Interviewer: How does a nanobody grip a mostly helical surface where methionines and aromatic rings lie among charged side chains? The target is an acyl-CoA dehydrogenase from Bradyrhizobium, possibly just one domain of it.

Target: MNYAEFTNDSLTMMYEAVRGALAADDALRGEGEEPRFRVRETPEWKLHASALEAEMLKRGMFFGAIDWSSGQPDLPFER

Starting nanobody: EVQLVESGGGLVQPGGSLTLSCAASGSISNILAMAWYRQAPGKKRELVAGITIDDRTIYMDSVKGRFTISRDNAKNSVYLQMNSLRAEDTAVYYCAAAVLTDGDIELYWGQGTLVTVSS

Co-folded model of the target and the binder:
Amino acid sequence: MNYAEFTNDSLTMMYEAVRGALAADDALRGEGEEPRFRVRETPEWKLHASALEAEMLKRGMFFGAIDWSSGQPDLPFER
Amino acid sequence: EVQLVESGGGLVQPGGSLTLSCAASGSISNILAMAWYRQAPGKKRELVAGITIDDRTIYMDSVKGRFTISRDNAKNSVYLQMNSLRAEDTAVYYCAAAVLTDGDIELYWGQGTLVTVSS
Repeated sequence: MNYAEFTNDSLTMMYEAVRGALAADDALRGEGEEPRFRVRETPEWKLHASALEAEMLKRGMFFGAIDWSSGQPDLPFER
Repeated sequence: EVQLVESGGGLVQPGGSLTLSCAASGSISNILAMAWYRQAPGKKRELVAGITIDDRTIYMDSVKGRFTISRDNAKNSVYLQMNSLRAEDTAVYYCAAAVLTDGDIELYWGQGTLVTVSS
């Protein structure tokens, strides 16, 4: 993985693509369907997001962090 | 692999309009986002507009309000509606796709379509 070769605009698009894949999976899960990209089930996705964030931060870019918690059920016994 | 084919470029007068189209084929189920980039002679390739699989859109500042990106999932296509064209919009326009490949996200590129804005 070599995000250092990407332009700032490409990094932004790639990060938004990760956010979109997560959102698409969560929408399907909310409809009782199997997630398309299996983002939450595949640990490598958080690694991709973290690598993109690290490069964007190294460049001094501002971005809204992905909310990994929004699609998870809120269980009364977990914290 | 993903193949991208652009169309719709051409010569147009300032203030005119064009619609660019990009059709994706091949391993399209792994496409996470599609975008339009452009490159003018002697300049760096720059993002013009992008759209994610959940319909989030990104626009460069100079085209906001004039350009609209959209997609058609049934046709695996994206479109760039360009209105109020200016001479500075002259460039080769490239379709791009962000694709999940072997655990990485990579950009794939079309061959480009020329847009010339000239009186």

Designer: It has to cover the greasy parts while accommodating the charges. Every structure and outcome here is computed, by assessing predicted interfaces, and none is measured. Numbering runs sequentially along each chain, without an antibody scheme.

Interviewer: The binder's Thr52, in CDR2, rests against the target's Glu16. Would T52L disrupt binding?

Designer: Yes, predicted binding weakens. Leucine reaches target Ala17 as well as Glu16, but binder Ile58 loses its own contact with Glu16, so the extra bulk may displace a neighbour. The start remains the working design.

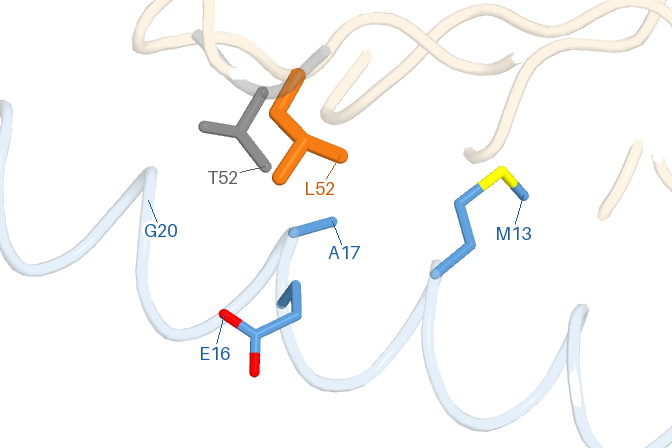
T52L near target Met13, Glu16 and Ala17, with the old side chain gray, the new one orange and target residues blue. These views use one predicted model apiece and draw its polar contacts as dashes; the text counts only contacts that most of the models share.

Interviewer: Binder Ile53 lies against target Gly20 and Phe37, and Ile58, also in CDR2, against Glu16. Is binding better after I53R with I58V?

Designer: It's predicted to be far worse, and the nanobody has no reliable placement. A long, charged arginine probably suits that nonpolar patch poorly, though the valine could share the blame.

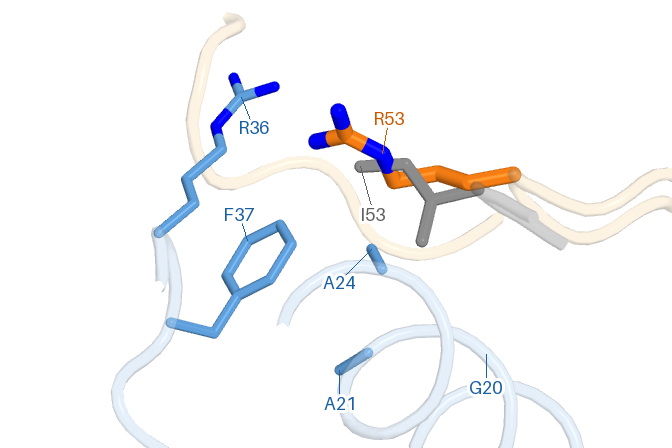
I53R beside target Gly20, Arg36 and Phe37.

Interviewer: Is I58Y alone, putting a ring where isoleucine meets target Glu16, bad news?

Designer: Yes, modelled binding suffers. Tyrosine instead touches and hydrogen-bonds to target Asp9. Binder Ile105 picks up target Trp45, while binder Ala35 loses target Met13. The new bond may not repay the disturbed packing.

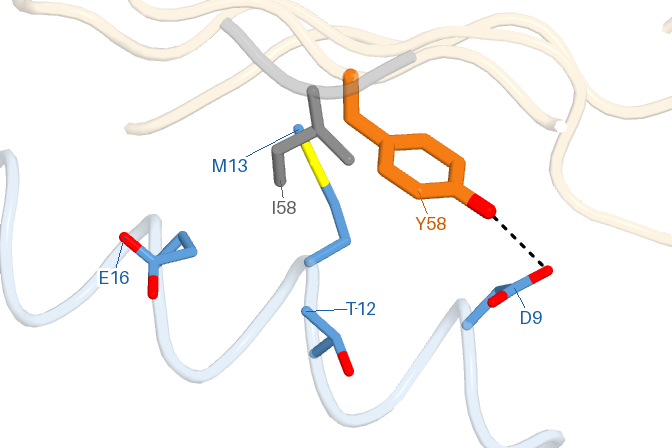
I58Y with target Asp9, Met13 and Glu16.

Interviewer: In CDR3, Leu107 covers the target's Met13 and Met14. Does L107K give better affinity than the working design has?

Designer: No, poorer predicted affinity, with no dependable pose to inspect. The likely cost is putting a charge against methionines, where it would give up water for little return.

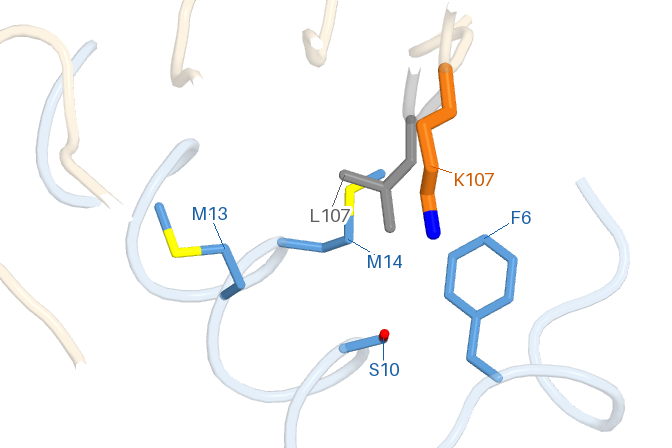
L107K near target Phe6, Met13 and Met14.

Interviewer: Leu100, in the same loop, leans on target Trp45. Would L100W help or hurt?

Designer: It helps in the prediction, and joins the working design. Tryptophan spans target Glu44, Trp45 and His48, and binder Asp104 gains a hydrogen bond to His48. The broad ring plausibly covers more of this helix than leucine can.

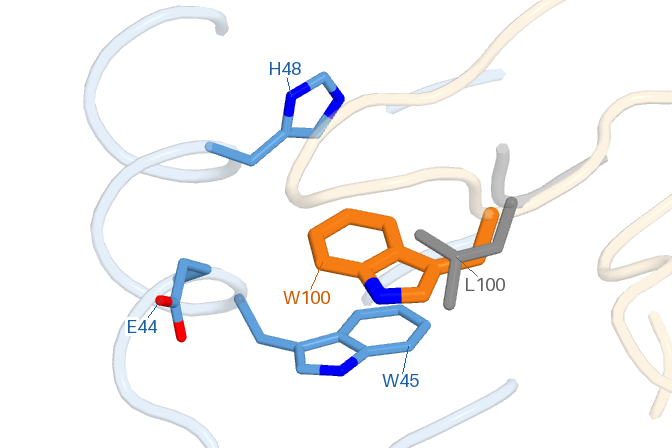
L100W against target Glu44, Trp45 and His48.

Interviewer: Asp54 in CDR2 now sits on target Gly20. Would D54F tighten or loosen the grip?

Designer: It's expected to loosen it greatly, and no trustworthy pose emerges. Glycine lets a partner come very close to the helix, so there may be no room for a phenyl ring.

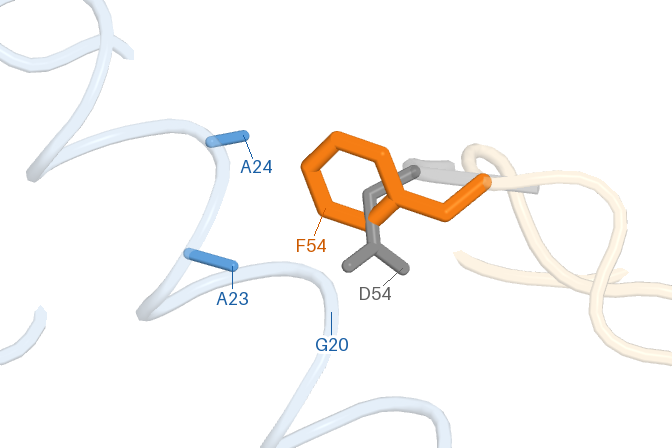
D54F by target Gly20, Ala23 and Ala24.

Interviewer: Binder Ile53 currently touches target Phe37, beside Asp54 on Gly20. Would I53N with D54A disrupt binding?

Designer: Yes, severely in the model, leaving the placement uncertain. The variant removes both a hydrophobic partner for Phe37 and a carboxylate, and either loss could matter.

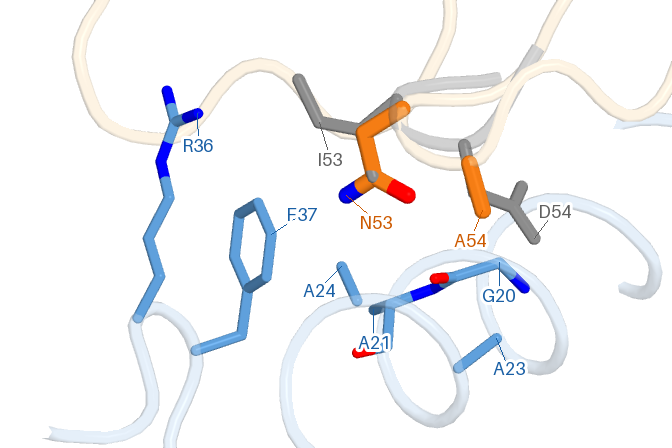
I53N and D54A near target Gly20, Ala23 and Phe37.

Interviewer: D54E keeps the charge over target Gly20 but lengthens the side chain. Is binding better, or not?

Designer: Not better; it's predicted to be worse. Glutamate adds target Ala23 and Ala24, yet binder Leu32 loses target Ala17, and binder Asp104 loses its hydrogen bonds to His48 and the Met1 backbone. The extra length may nudge the whole nanobody, spoiling distant contacts.

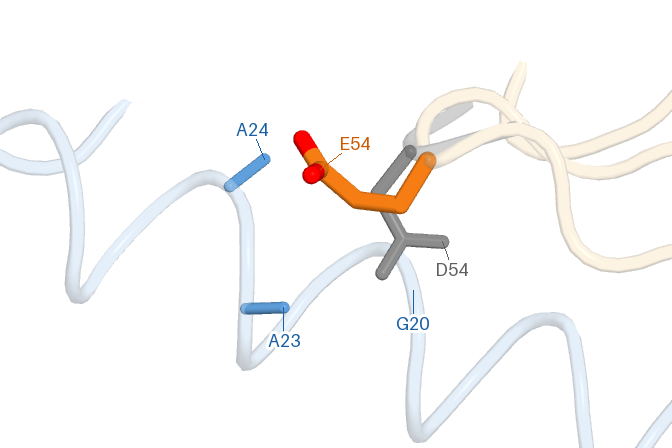
D54E with target Gly20, Ala23 and Ala24.

Interviewer: And is D54S, a smaller residue over that same glycine, bad news?

Designer: Yes, computed binding drops. Serine only grazes Gly20, and binder Leu107 comes away from target Met14. With larger and smaller replacements both losing, aspartate's size seems to fit, perhaps helped by its charge.

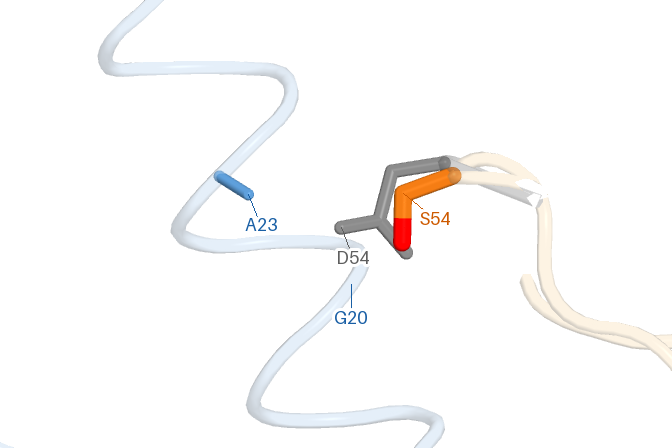
D54S beside target Gly20 and Ala23.

Interviewer: Binder Leu107 now contacts target Phe6 and Met14. Does L107Y improve on the working design's affinity?

Designer: No, predicted affinity is poorer. Tyrosine keeps Met14 but loses Phe6, and binder Asp104 gives up its hold on target Met1 and its hydrogen bond to His48. Taken with lysine, this suggests the spot prefers a moderately sized, wholly nonpolar side chain.

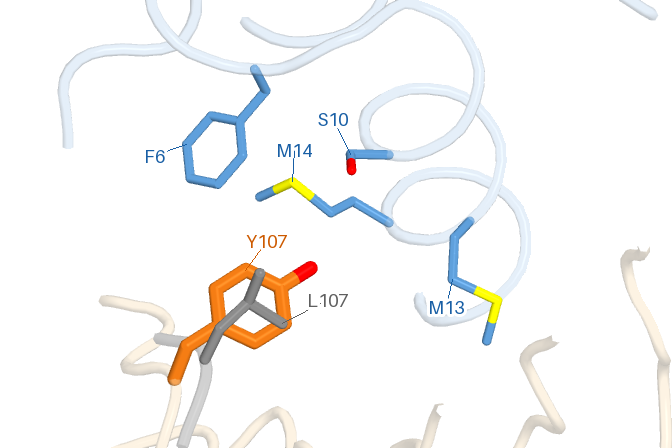
L107Y near target Phe6, Met13 and Met14.

Interviewer: Arg56 in CDR2 lies against target Arg19, positive beside positive, while binder Asp54 meets Gly20. Would D54W with R56K help or hurt?

Designer: Hurt, and badly, according to the prediction, which settles on no clear pose. Tryptophan may crowd the helix, as suspected for phenylalanine, and lysine keeps the like charge. Their effects can't be separated here.

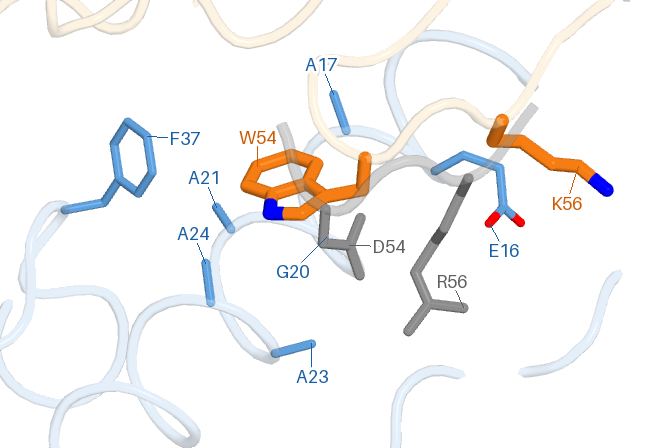
D54W and R56K with target Glu16, Gly20 and Phe37.

Interviewer: Take D54N with W100V, changing the binder's contacts with target Gly20 and with Glu44, Trp45 and His48. Tighter or looser?

Designer: Looser, as modelled. Asparagine still meets Gly20, but valine retains only Trp45. Among other shifts, binder Arg56 gains a salt bridge to target Glu16, while binder Asp104 and Leu107 lose Met1 and Met14, respectively. Lost ring coverage is a plausible cause, though the missing charge may contribute.

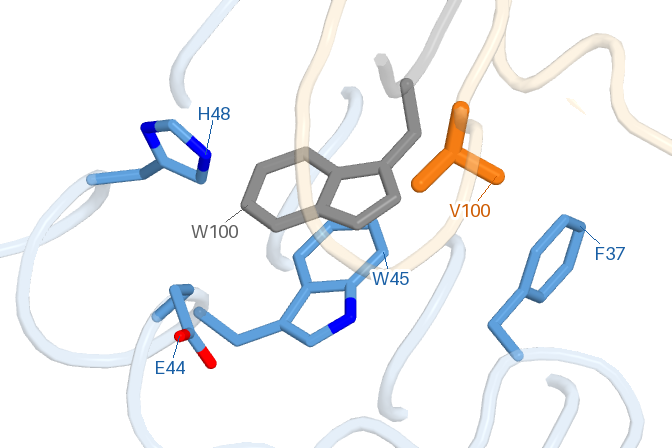
W100V by target Glu44, Trp45 and His48.

Interviewer: Next to the binder's Trp100, still on that helix, Thr101 has no consistent target partner. Would W100Y with T101R disrupt binding?

Designer: No, predicted binding looks about the same, so the working design stays. Tyrosine touches and hydrogen-bonds to target Trp45, while arginine finds no lasting contact. The hydrogen bond to target His48 passes from binder Asp104 to the Gly103 backbone. Another aromatic ring seems workable here, at least in this pairing.

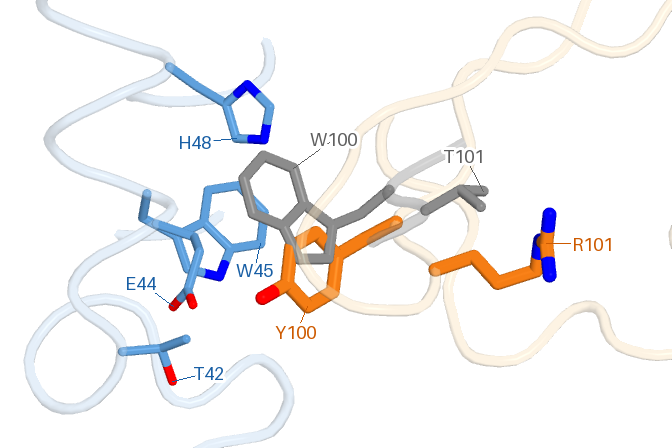
W100Y and T101R near target Glu44, Trp45 and His48.

Interviewer: Ser29 in CDR1 just brushes target Arg36 and Phe37, and Gly103 in CDR3 skims Glu44 and His48. Is binding better after S29H with G103D?

Designer: Better, yes, in the prediction, and both changes carry forward. His29 has a backbone hydrogen bond with Arg36, and Asp103 rests against Glu44, though binder Asp104 loses its bond to the target's Met1 backbone. Firmer contact at these edges may explain the gain. Neither change can claim it alone, and Asp103 does bring like charges together.

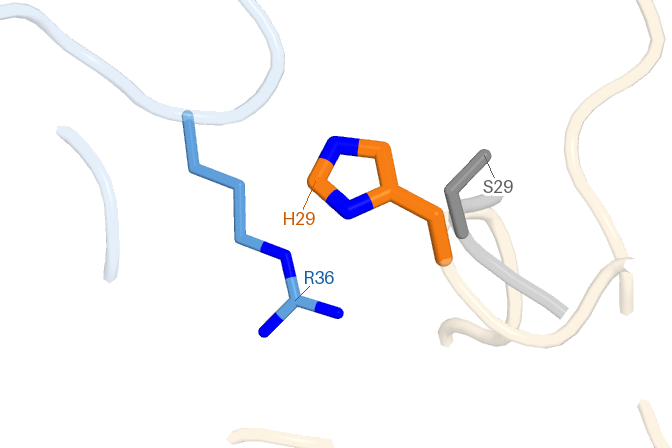
S29H beside target Arg36.

Interviewer: Ile105 in CDR3 touches target Met14 and His48. Does I105E give better affinity than this working design has?

Designer: Yes, better predicted affinity, so it is kept. Glutamate preserves both contacts and adds a hydrogen bond to His48. Its carbon stem probably does the packing while its tip satisfies the histidine. Elsewhere, binder Ala33 gains target Ala17, binder Ile53 gains Arg36, and framework Leu47 forms a backbone hydrogen bond with Asp9, although binder Ile58 loses Met13.

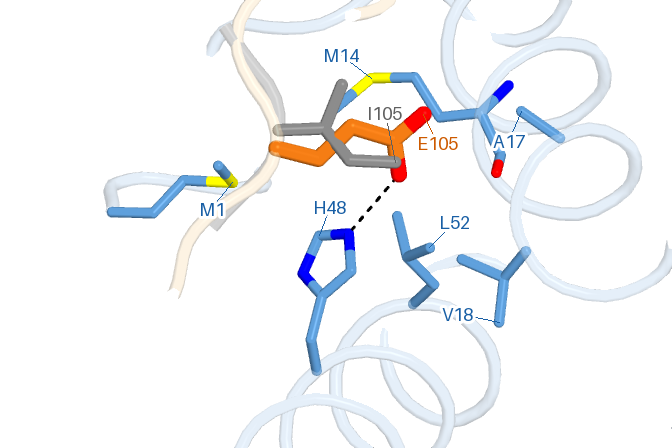
I105E among target Met14, His48 and Leu52.

Interviewer: With binder Glu105 on target Met14 and bonded to His48, would E105S tighten or loosen the grip?

Designer: Loosen it, by the computed ranking, so glutamate stays. Serine still bonds to His48 but no longer reaches Met14, and the Ala33 contact and Leu47 bond disappear. This position appears to reward reach and hydrogen bonding together.

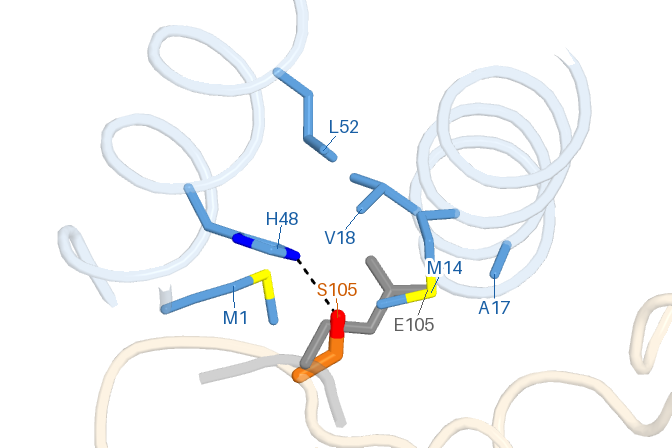
E105S among target Met14, His48 and Leu52.

Interviewer: Which design comes out best overall?

Designer: The one carrying S29H, L100W, G103D and I105E. It ranks far above the start, with a confidently predicted interface.

Its sequence: EVQLVESGGGLVQPGGSLTLSCAASGSIHNILAMAWYRQAPGKKRELVAGITIDDRTIYMDSVKGRFTISRDNAKNSVYLQMNSLRAEDTAVYYCAAAVWTDDDEELYWGQGTLVTVSS

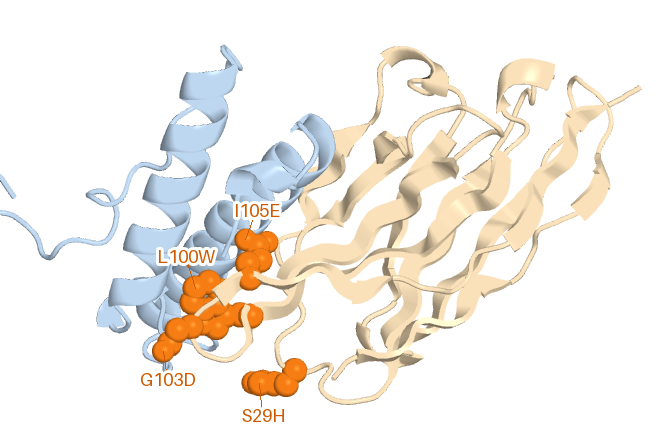
The final complex, with the target pale blue, the binder pale orange and side chains that differ from the start as orange spheres.

Interviewer: So what does this target want from a binder?

Designer: In CDR3, the predictions favor an aromatic ring at 100 against target Trp45, glutamate at 105 spanning Met14 and His48, and leucine at 107 against Phe6 and Met14. Binder His29 and Asp103 are favored as a pair. In CDR2, they favor compact Thr52 and Ile58 by target Glu16, short Asp54 over Gly20, and probably hydrophobic Ile53 on Phe37, though that position only changes alongside others. Binder Leu32, Tyr37 and Leu47 also contact the target, but are never varied.

The predictions argue against bulk at 52, 54 or 58, lysine or tyrosine at 107, and shrinking 54 or 105 to serine. A new local contact can come with losses elsewhere, so judge each change across the whole interface.